The target is an ATP-binding protein from Streptomyces.

Target sequence: MDTAIASTARPRTVHHLLPSGPRAAGEARRSAARTLALHPVRCPQETACDILLIASELATNAVRHALPPYALTISLDRGRAGICVSDGSLSLPRRGDGHGPDATRGRGLQIVRALGADLFVSRSPRGKQVIAVITWRDP

Starting binder sequence: EEEEEEDNWIPVKASKDREVEVFGNNIKDAIKAIKKQLKTGLPDWIKKLLKEILKALKKKLKKQ

Every structure and every effect on binding described here is a computational prediction, not a measurement.

In the first trial, Pro43Ala appears to improve predicted binding to the target. Pro43, in the loop between the binder's two helices, rests against target Ser75, whereas alanine only grazes target Arg12, Thr13 and Ser75. These lighter contacts do not explain the gain, though removing the proline ring may let the loop settle more easily. The change is carried forward.

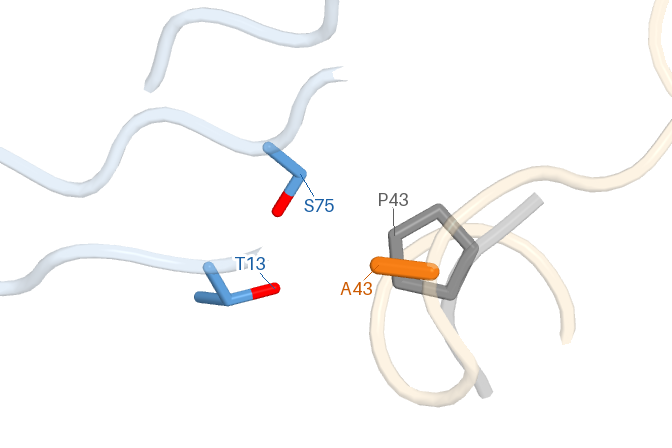
Pro43Ala is shown near target Thr13 and Ser75, with the old side chain in gray, the new one in orange and target residues in blue. Only one of the repeated predictions is pictured each time, with dashes for its possible hydrogen bonds; a bond that most other predictions lack is treated as absent in the text.

With Phe23Leu/Gln37Asp/Leu50Lys present, the binder's hold is expected to loosen greatly, and no reliable complex emerges. Phe23, in the binder's second strand, lies against target Arg113. Gln37, in the first helix, hydrogen-bonds to target Arg80 and Asp118, and Leu50, in the second, contacts target Phe120. Aspartate could repel Asp118, and lysine brings charge to a nonpolar contact, but the effects cannot be separated. The set is dropped.

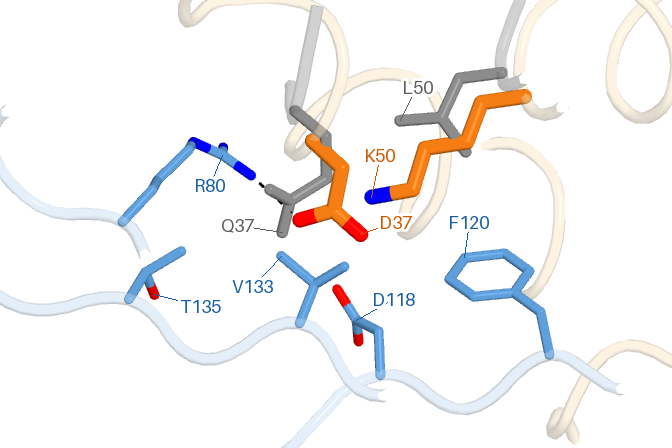
Gln37Asp and Leu50Lys are shown with target Arg80, Asp118, Phe120, Val133 and Thr135.

When Glu6Gly/Pro11Ala/Leu50Tyr is modeled, the complex is about as stable as that of the best design so far. Binder positions 6 and 11 make no lasting target contact before or after. Tyr50 stays against target Phe120 and reaches Val133, a contact that binder Gln37 loses, while the backbone of binder Gly41 gains a hydrogen bond to target Arg80. Position 50 seems to have room for an aromatic ring, but the changes are not kept.

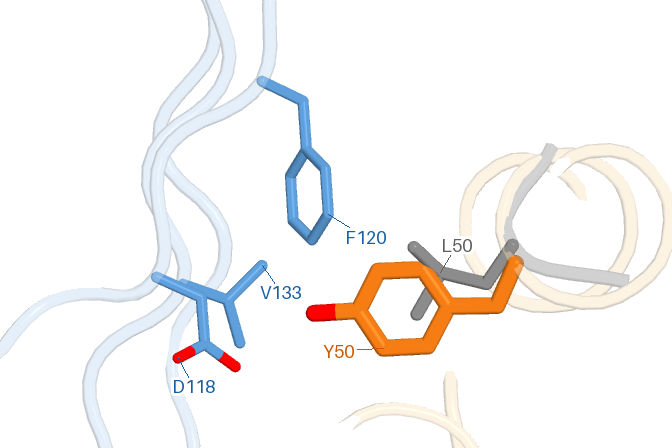
Leu50Tyr is shown with target Asp118, Phe120 and Val133.

The Leu42Met variant is predicted to bind about as well as the best design so far. Both side chains lie against target Arg80 from the loop between the helices, and Met42 adds a backbone hydrogen bond to target Asp77. The two nonpolar residues seem interchangeable here, and leucine stays.

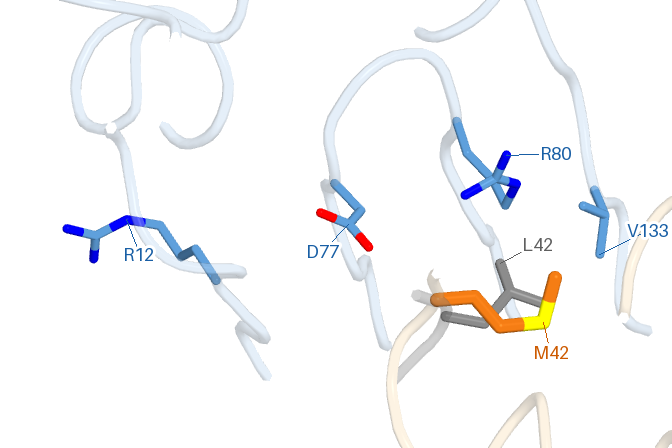
Leu42Met is shown with target Arg12, Asp77, Arg80 and Val133.

Ile46Gln appears to impair binding in the predictions. Ile46, in the second helix, covers target Gly82. Glutamine instead hydrogen-bonds to target Ser75, while binder Trp45 loses its own bond to that serine and binder Leu49 gains contact with target Ser122. The likely cost is giving up nonpolar cover merely to exchange one hydrogen bond for another. Isoleucine is retained.

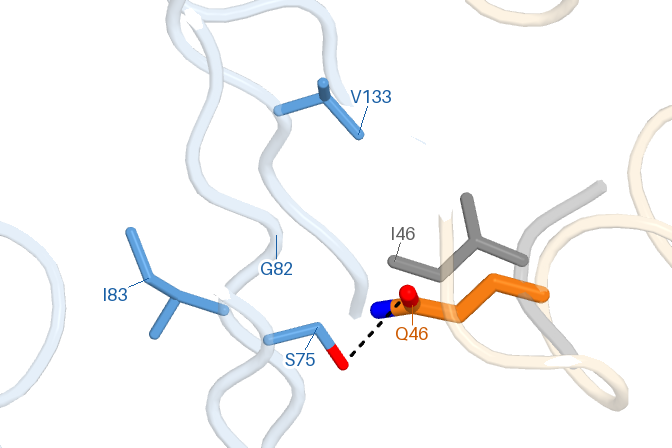
Ile46Gln is shown with target Ser75, Gly82, Ile83 and Val133.

If Phe23Trp/Gly41Tyr/Ile46His is introduced, the predicted hold on the target loosens. Trp23 keeps the contacts of phenylalanine and adds side-chain contact with target Leu119, and Tyr41 gains a backbone hydrogen bond to target Asp77. His46, however, leaves target Gly82 and only brushes Arg80, Phe120 and Ile131. Binder Trp45 loses its bond to target Ser75 and its contact with Ile131, and binder Gln37 loses a bond to target Arg80. The disturbance of Trp45 echoes the previous trial, suggesting position 46 without isolating it. None of the changes is kept.

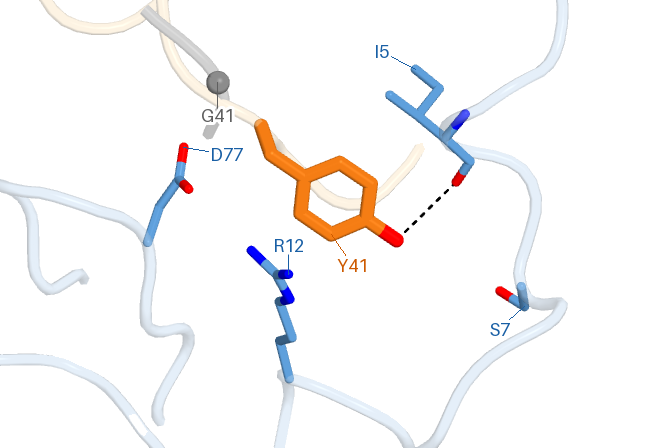
Gly41Tyr is shown with target Ile5, Ser7, Arg12 and Asp77.

Modeling Arg18Asp strongly destabilizes the complex, leaving no trustworthy placement of the binder. Arg18, in the second strand, hydrogen-bonds to target Ser122 and Gln129. Aspartate is much shorter, oppositely charged and unable to donate hydrogen bonds from its charged side chain, so it probably cannot anchor this end of the strand. Arginine stays.

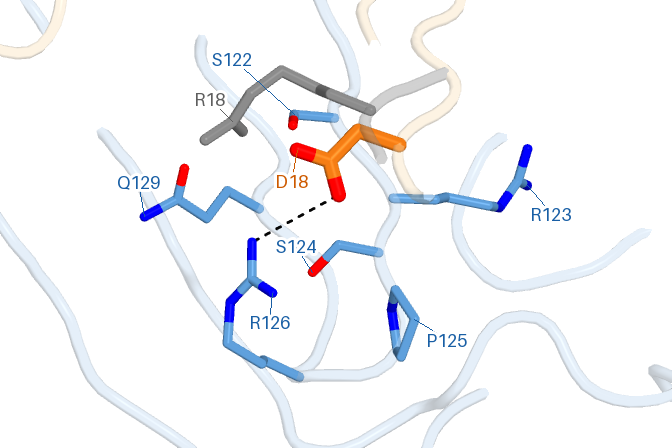
Arg18Asp is shown with target Ser122, Arg123, Ser124, Pro125, Arg126 and Gln129.

The Asp17Gly/Lys36Glu/Gly41Pro variant should, by prediction, bind far less tightly than the best design so far, and it has no dependable bound structure. Asp17, in the loop before the second strand, rests on target Pro125. Lys36, in the first helix, and Gly41 only skim target Arg80 and Asp77, respectively. The changes remove a side chain, reverse a charge and stiffen a loop, and this trial cannot tell which matters. They are discarded.

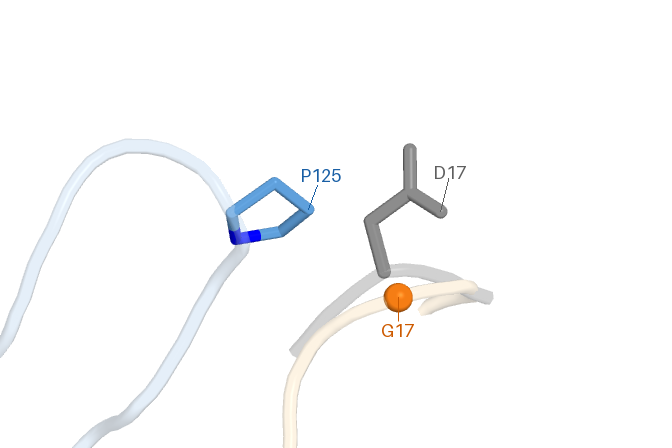
Asp17Gly is shown beside target Pro125.

Trp9Leu appears to weaken computed binding. From the binder's first strand, Trp9 lies against target Thr104, Leu119 and Val121 and hydrogen-bonds to the Thr104 backbone. Leucine makes no persistent target contact. It is nonpolar, but it lacks both the reach and the ring NH of tryptophan, which probably accounts for the loss. Trp9 remains.

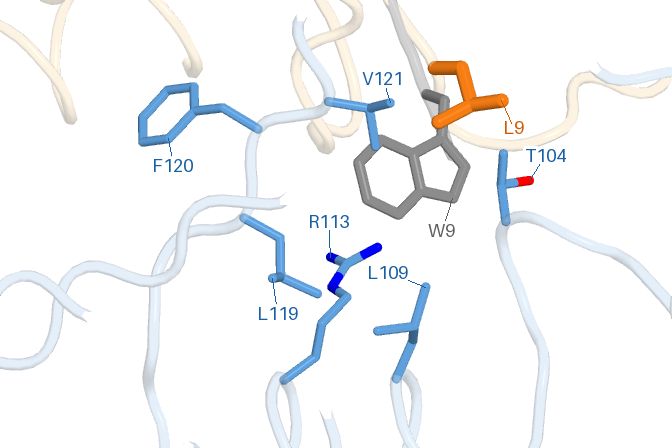
Trp9Leu is shown with target Thr104, Leu109, Arg113, Leu119, Phe120 and Val121.

With Val22Asp/Phe23Tyr/Gln37Asn/Leu42Glu in place, the hold is predicted to loosen sharply, and the binder finds no convincing position. Val22, in the second strand, contacts target Phe120, so aspartate would place a charge against an aromatic ring. The other changes alter side chains that meet target Arg113, Asp118 and Arg80, and the shorter Asn37 may not reach the partners of glutamine. No single cause is established, and the set is dropped.

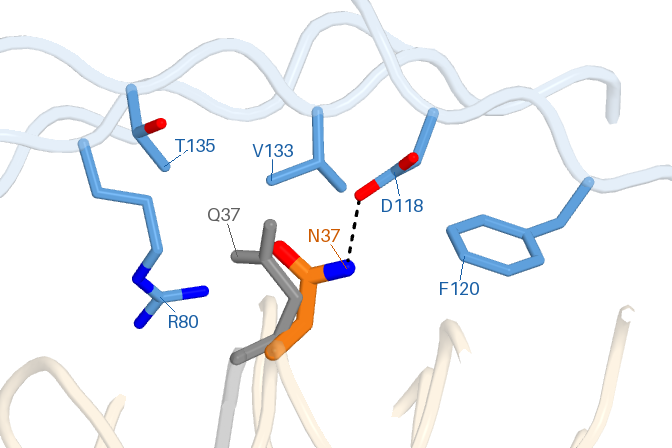
Gln37Asn is shown with target Arg80, Asp118, Phe120, Val133 and Thr135.

When Ile34Tyr is modeled, the complex is greatly destabilized and its arrangement becomes uncertain. Ile34 extends from the first helix to target Phe120, which binder Val22 and Leu50 also contact. A long ring with a polar tip probably does not fit this shared space and may disturb the binder's own core. Isoleucine is kept.

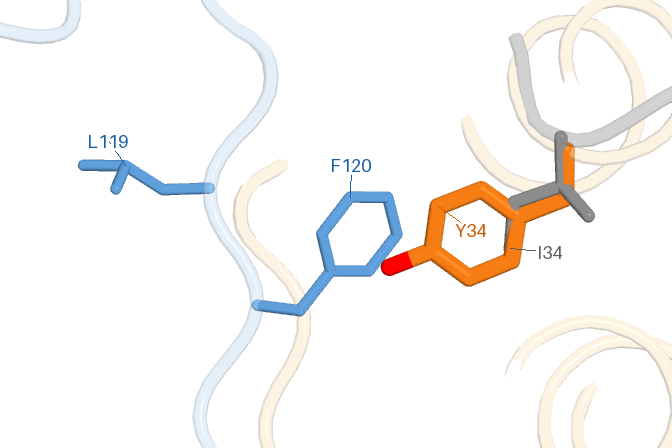
Ile34Tyr is shown with target Leu119 and Phe120.

The Trp9Val/Asp17Ile/Glu19Tyr/Thr40Gln variant is expected to bind less tightly than the best design so far. Val9 loses the contacts of tryptophan, as leucine did, and Ile17 meets target Ser122 instead of Pro125. Tyr19 keeps its backbone bond to target Arg123 and lies against that residue and Pro93, while Gln40 preserves the interactions of threonine with target Arg80.

The binder also shifts. Its Arg18 and Val20 lose their hold on target Ser122, with Arg18 moving to Arg123 and Pro125, and its Phe23 gains target Leu109 but loses the backbone bond to Leu119. The new contacts apparently do not offset the disturbed strand pairing and the missing tryptophan, and the variant is set aside.

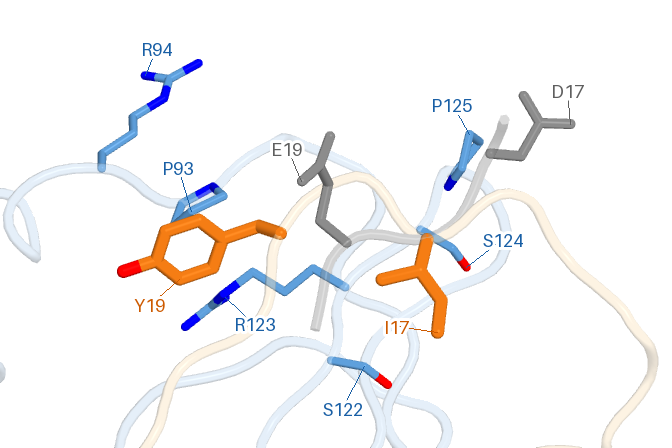
Glu19Tyr and Asp17Ile are shown with target Pro93, Arg94, Ser122, Arg123, Ser124 and Pro125.

Gln37Arg/Ala43Asn/Leu50Val appears to impair modeled binding. Arg37 forms a salt bridge with target Asp118 but gives up the hydrogen bonds of glutamine to Arg80. Asn43 rests against target Ser75, and Val50 still contacts Phe120. Binder Leu42 gains target Val133, but binder Trp9 loses target Thr104, and binder Phe23 and Thr40 lose their bonds to target Leu119 and Arg80, respectively. These scattered losses may outweigh the salt bridge. The changes are not adopted.

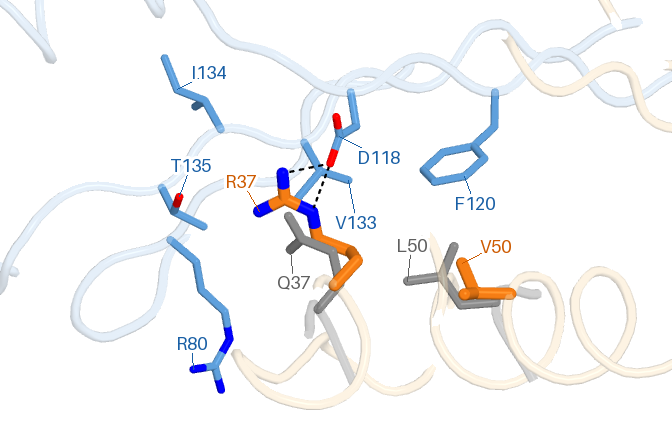
Gln37Arg and Leu50Val are shown with target Arg80, Asp118, Phe120, Val133, Ile134 and Thr135.

Once Phe23Gly/Ala33Val/Leu42Trp/Leu50Arg is present, the predicted hold loosens drastically, with no credible bound arrangement. Glycine could weaken the strand that pairs with target Leu119, and tryptophan could crowd target Arg80. Ala33, in the first helix, makes only glancing contact with target Asp118. Arg50, like the earlier lysine, would bring charge to target Phe120, but neither is tested alone. The set is dropped.

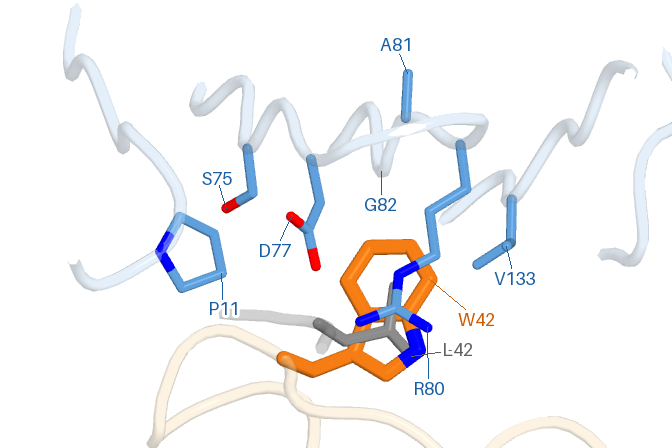
Leu42Trp is shown with target Pro11, Ser75, Asp77, Arg80, Ala81, Gly82 and Val133.

Modeled alone, Ile46Thr destabilizes the complex. Threonine is branched like isoleucine but smaller and polar, and it gives up the contact with target Gly82 for a faint one with Ser75. Together with the glutamine and histidine variants, this suggests that the site prefers a fully nonpolar side chain. Ile46 stays.

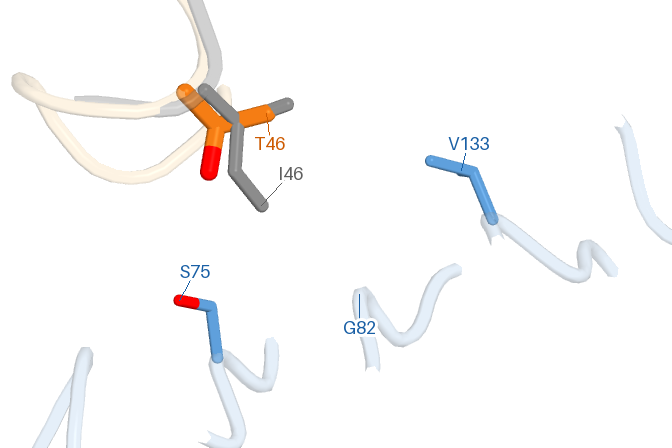
Ile46Thr is shown with target Ser75, Gly82 and Val133.

The Asp17Gly variant should bind far less tightly in the predictions than the best design so far, and it yields no reliable complex. Glycine removes the side chain that meets target Pro125 and may make the loop before the second strand too flexible. This change alone is therefore enough to account for the result of Asp17Gly/Lys36Glu/Gly41Pro. Aspartate is retained.

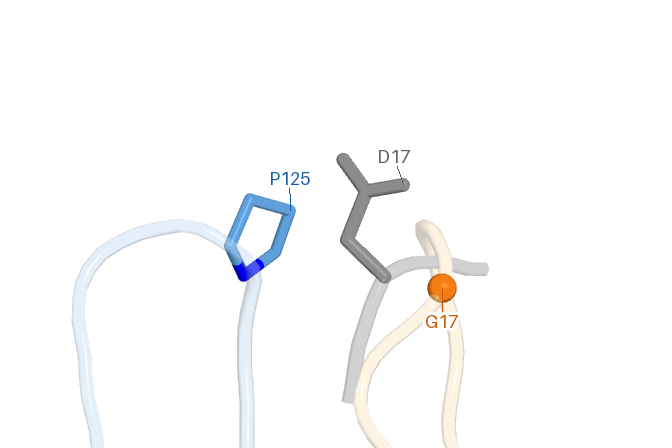
Asp17Gly is shown with target Pro125.

Leu49Phe appears to strengthen predicted binding. In the best design so far, Leu49 of the second helix only grazes target Ser122 and Ile131. Phenylalanine sits firmly against Ile131 and reaches target Phe120, although binder Gln37 loses a hydrogen bond to target Arg80. The larger ring probably fills nonpolar space that leucine leaves open. The change is carried forward.

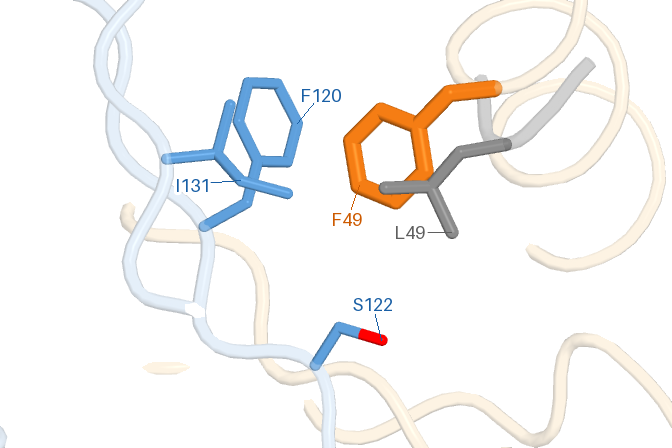
Leu49Phe is shown with target Phe120, Ser122 and Ile131.

Provided Phe23Ala/Gln37His/Gly41Pro/Leu42Met is present, the hold is expected to tighten. Ala23 keeps the contacts with target Arg113 and Leu119, including the backbone bond, so the ring seems dispensable. His37 retains the bond to target Asp118 and restores a side-chain bond to Arg80, though it loses contact with Thr135. Pro41 keeps the backbone bond to target Arg80 and may steady the loop, while Met42 stays against Arg80 but loses the backbone bond to Asp77.

Elsewhere, binder Phe49 gains target Ser122, binder Trp9 loses a contact with target Phe120, and binder Arg18 loses its bond to target Gln129. The gain cannot be assigned to any one change, and all four are carried forward.

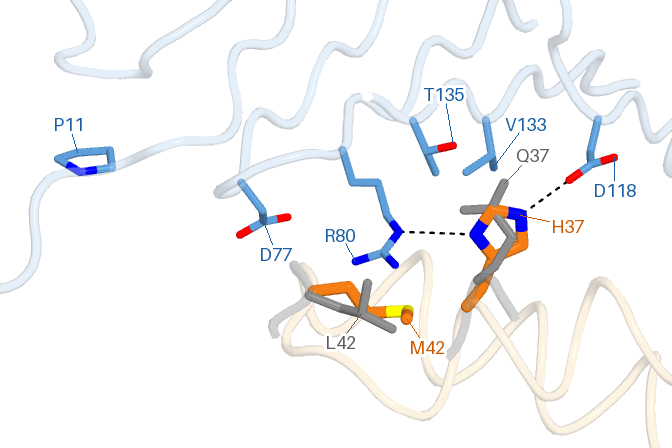
Gln37His and Leu42Met are shown with target Pro11, Asp77, Arg80, Asp118, Val133 and Thr135.

When Ala33Arg/Thr40Ser/Ile46Leu is modeled, the complex is stabilized. Arg33 turns a marginal contact with target Asp118 into a salt bridge. Leu46 settles against target Val133, which isoleucine by now only brushes, while Ser40 gives up the hydrogen bond of threonine to target Arg80. The charge pairing and closer nonpolar fit plausibly outweigh that loss, although neither is isolated. All three changes are kept.

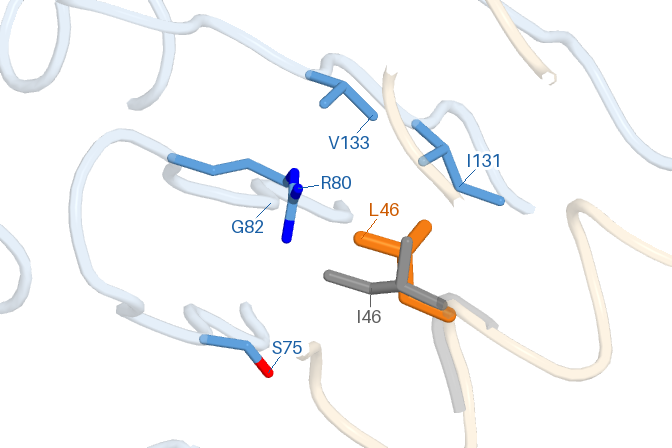
Ile46Leu is shown with target Ser75, Arg80, Gly82, Ile131 and Val133.

The best design overall combines Phe23Ala/Ala33Arg/Gln37His/Thr40Ser/Gly41Pro/Leu42Met/Pro43Ala/Ile46Leu/Leu49Phe. It is predicted to bind far better than the starting design, and its interface is modeled with confidence.

Final binder sequence: EEEEEEDNWIPVKASKDREVEVAGNNIKDAIKRIKKHLKSPMADWLKKFLKEILKALKKKLKKQ

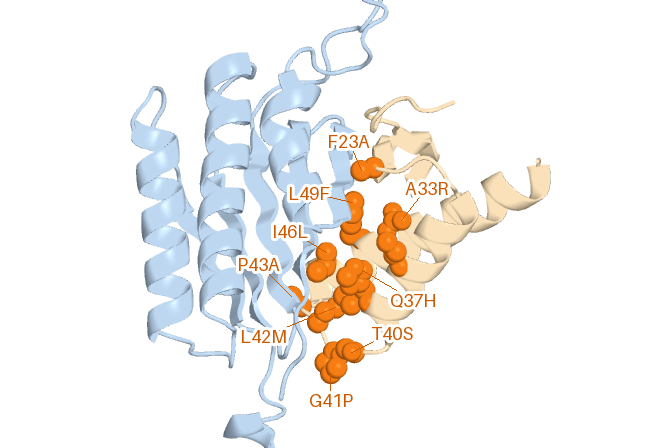
The final complex is shown with the target in pale blue, the binder in pale orange and the side chains that differ from the start as orange spheres.

The predictions favor a binder strand that pairs with the target's, through backbone bonds from binder positions 19, 21 and 23 to target Arg123, Val121 and Leu119. Alanine suffices at 23. Around this strand, they favor a long hydrogen-bond donor, Arg18, facing target Ser122 and Gln129, and the large ring of Trp9 over target Leu109, Leu119 and Val121. Acidic Glu21 and Asp7 complement target Arg105 and Arg113.

Beside the strand, the favored designs cover target Phe120, Ile131 and Val133 with nonpolar side chains: compact ones at binder positions 22 and 34, leucine at 46 and 50, and aromatic rings at 45 and 49, with Trp45 also bonding to target Ser75. At the polar edge, the best design meets target Asp118 with Arg33 and His37, and target Arg80 with Met42 and the backbones of His37 and Pro41.

The predictions argue against glycine at binder position 17, aspartate at 18, a smaller residue at 9, tyrosine at 34 and polar residues at 46. Charge at 22 or 50, against target Phe120, also looks best avoided, though that evidence comes only from combined changes.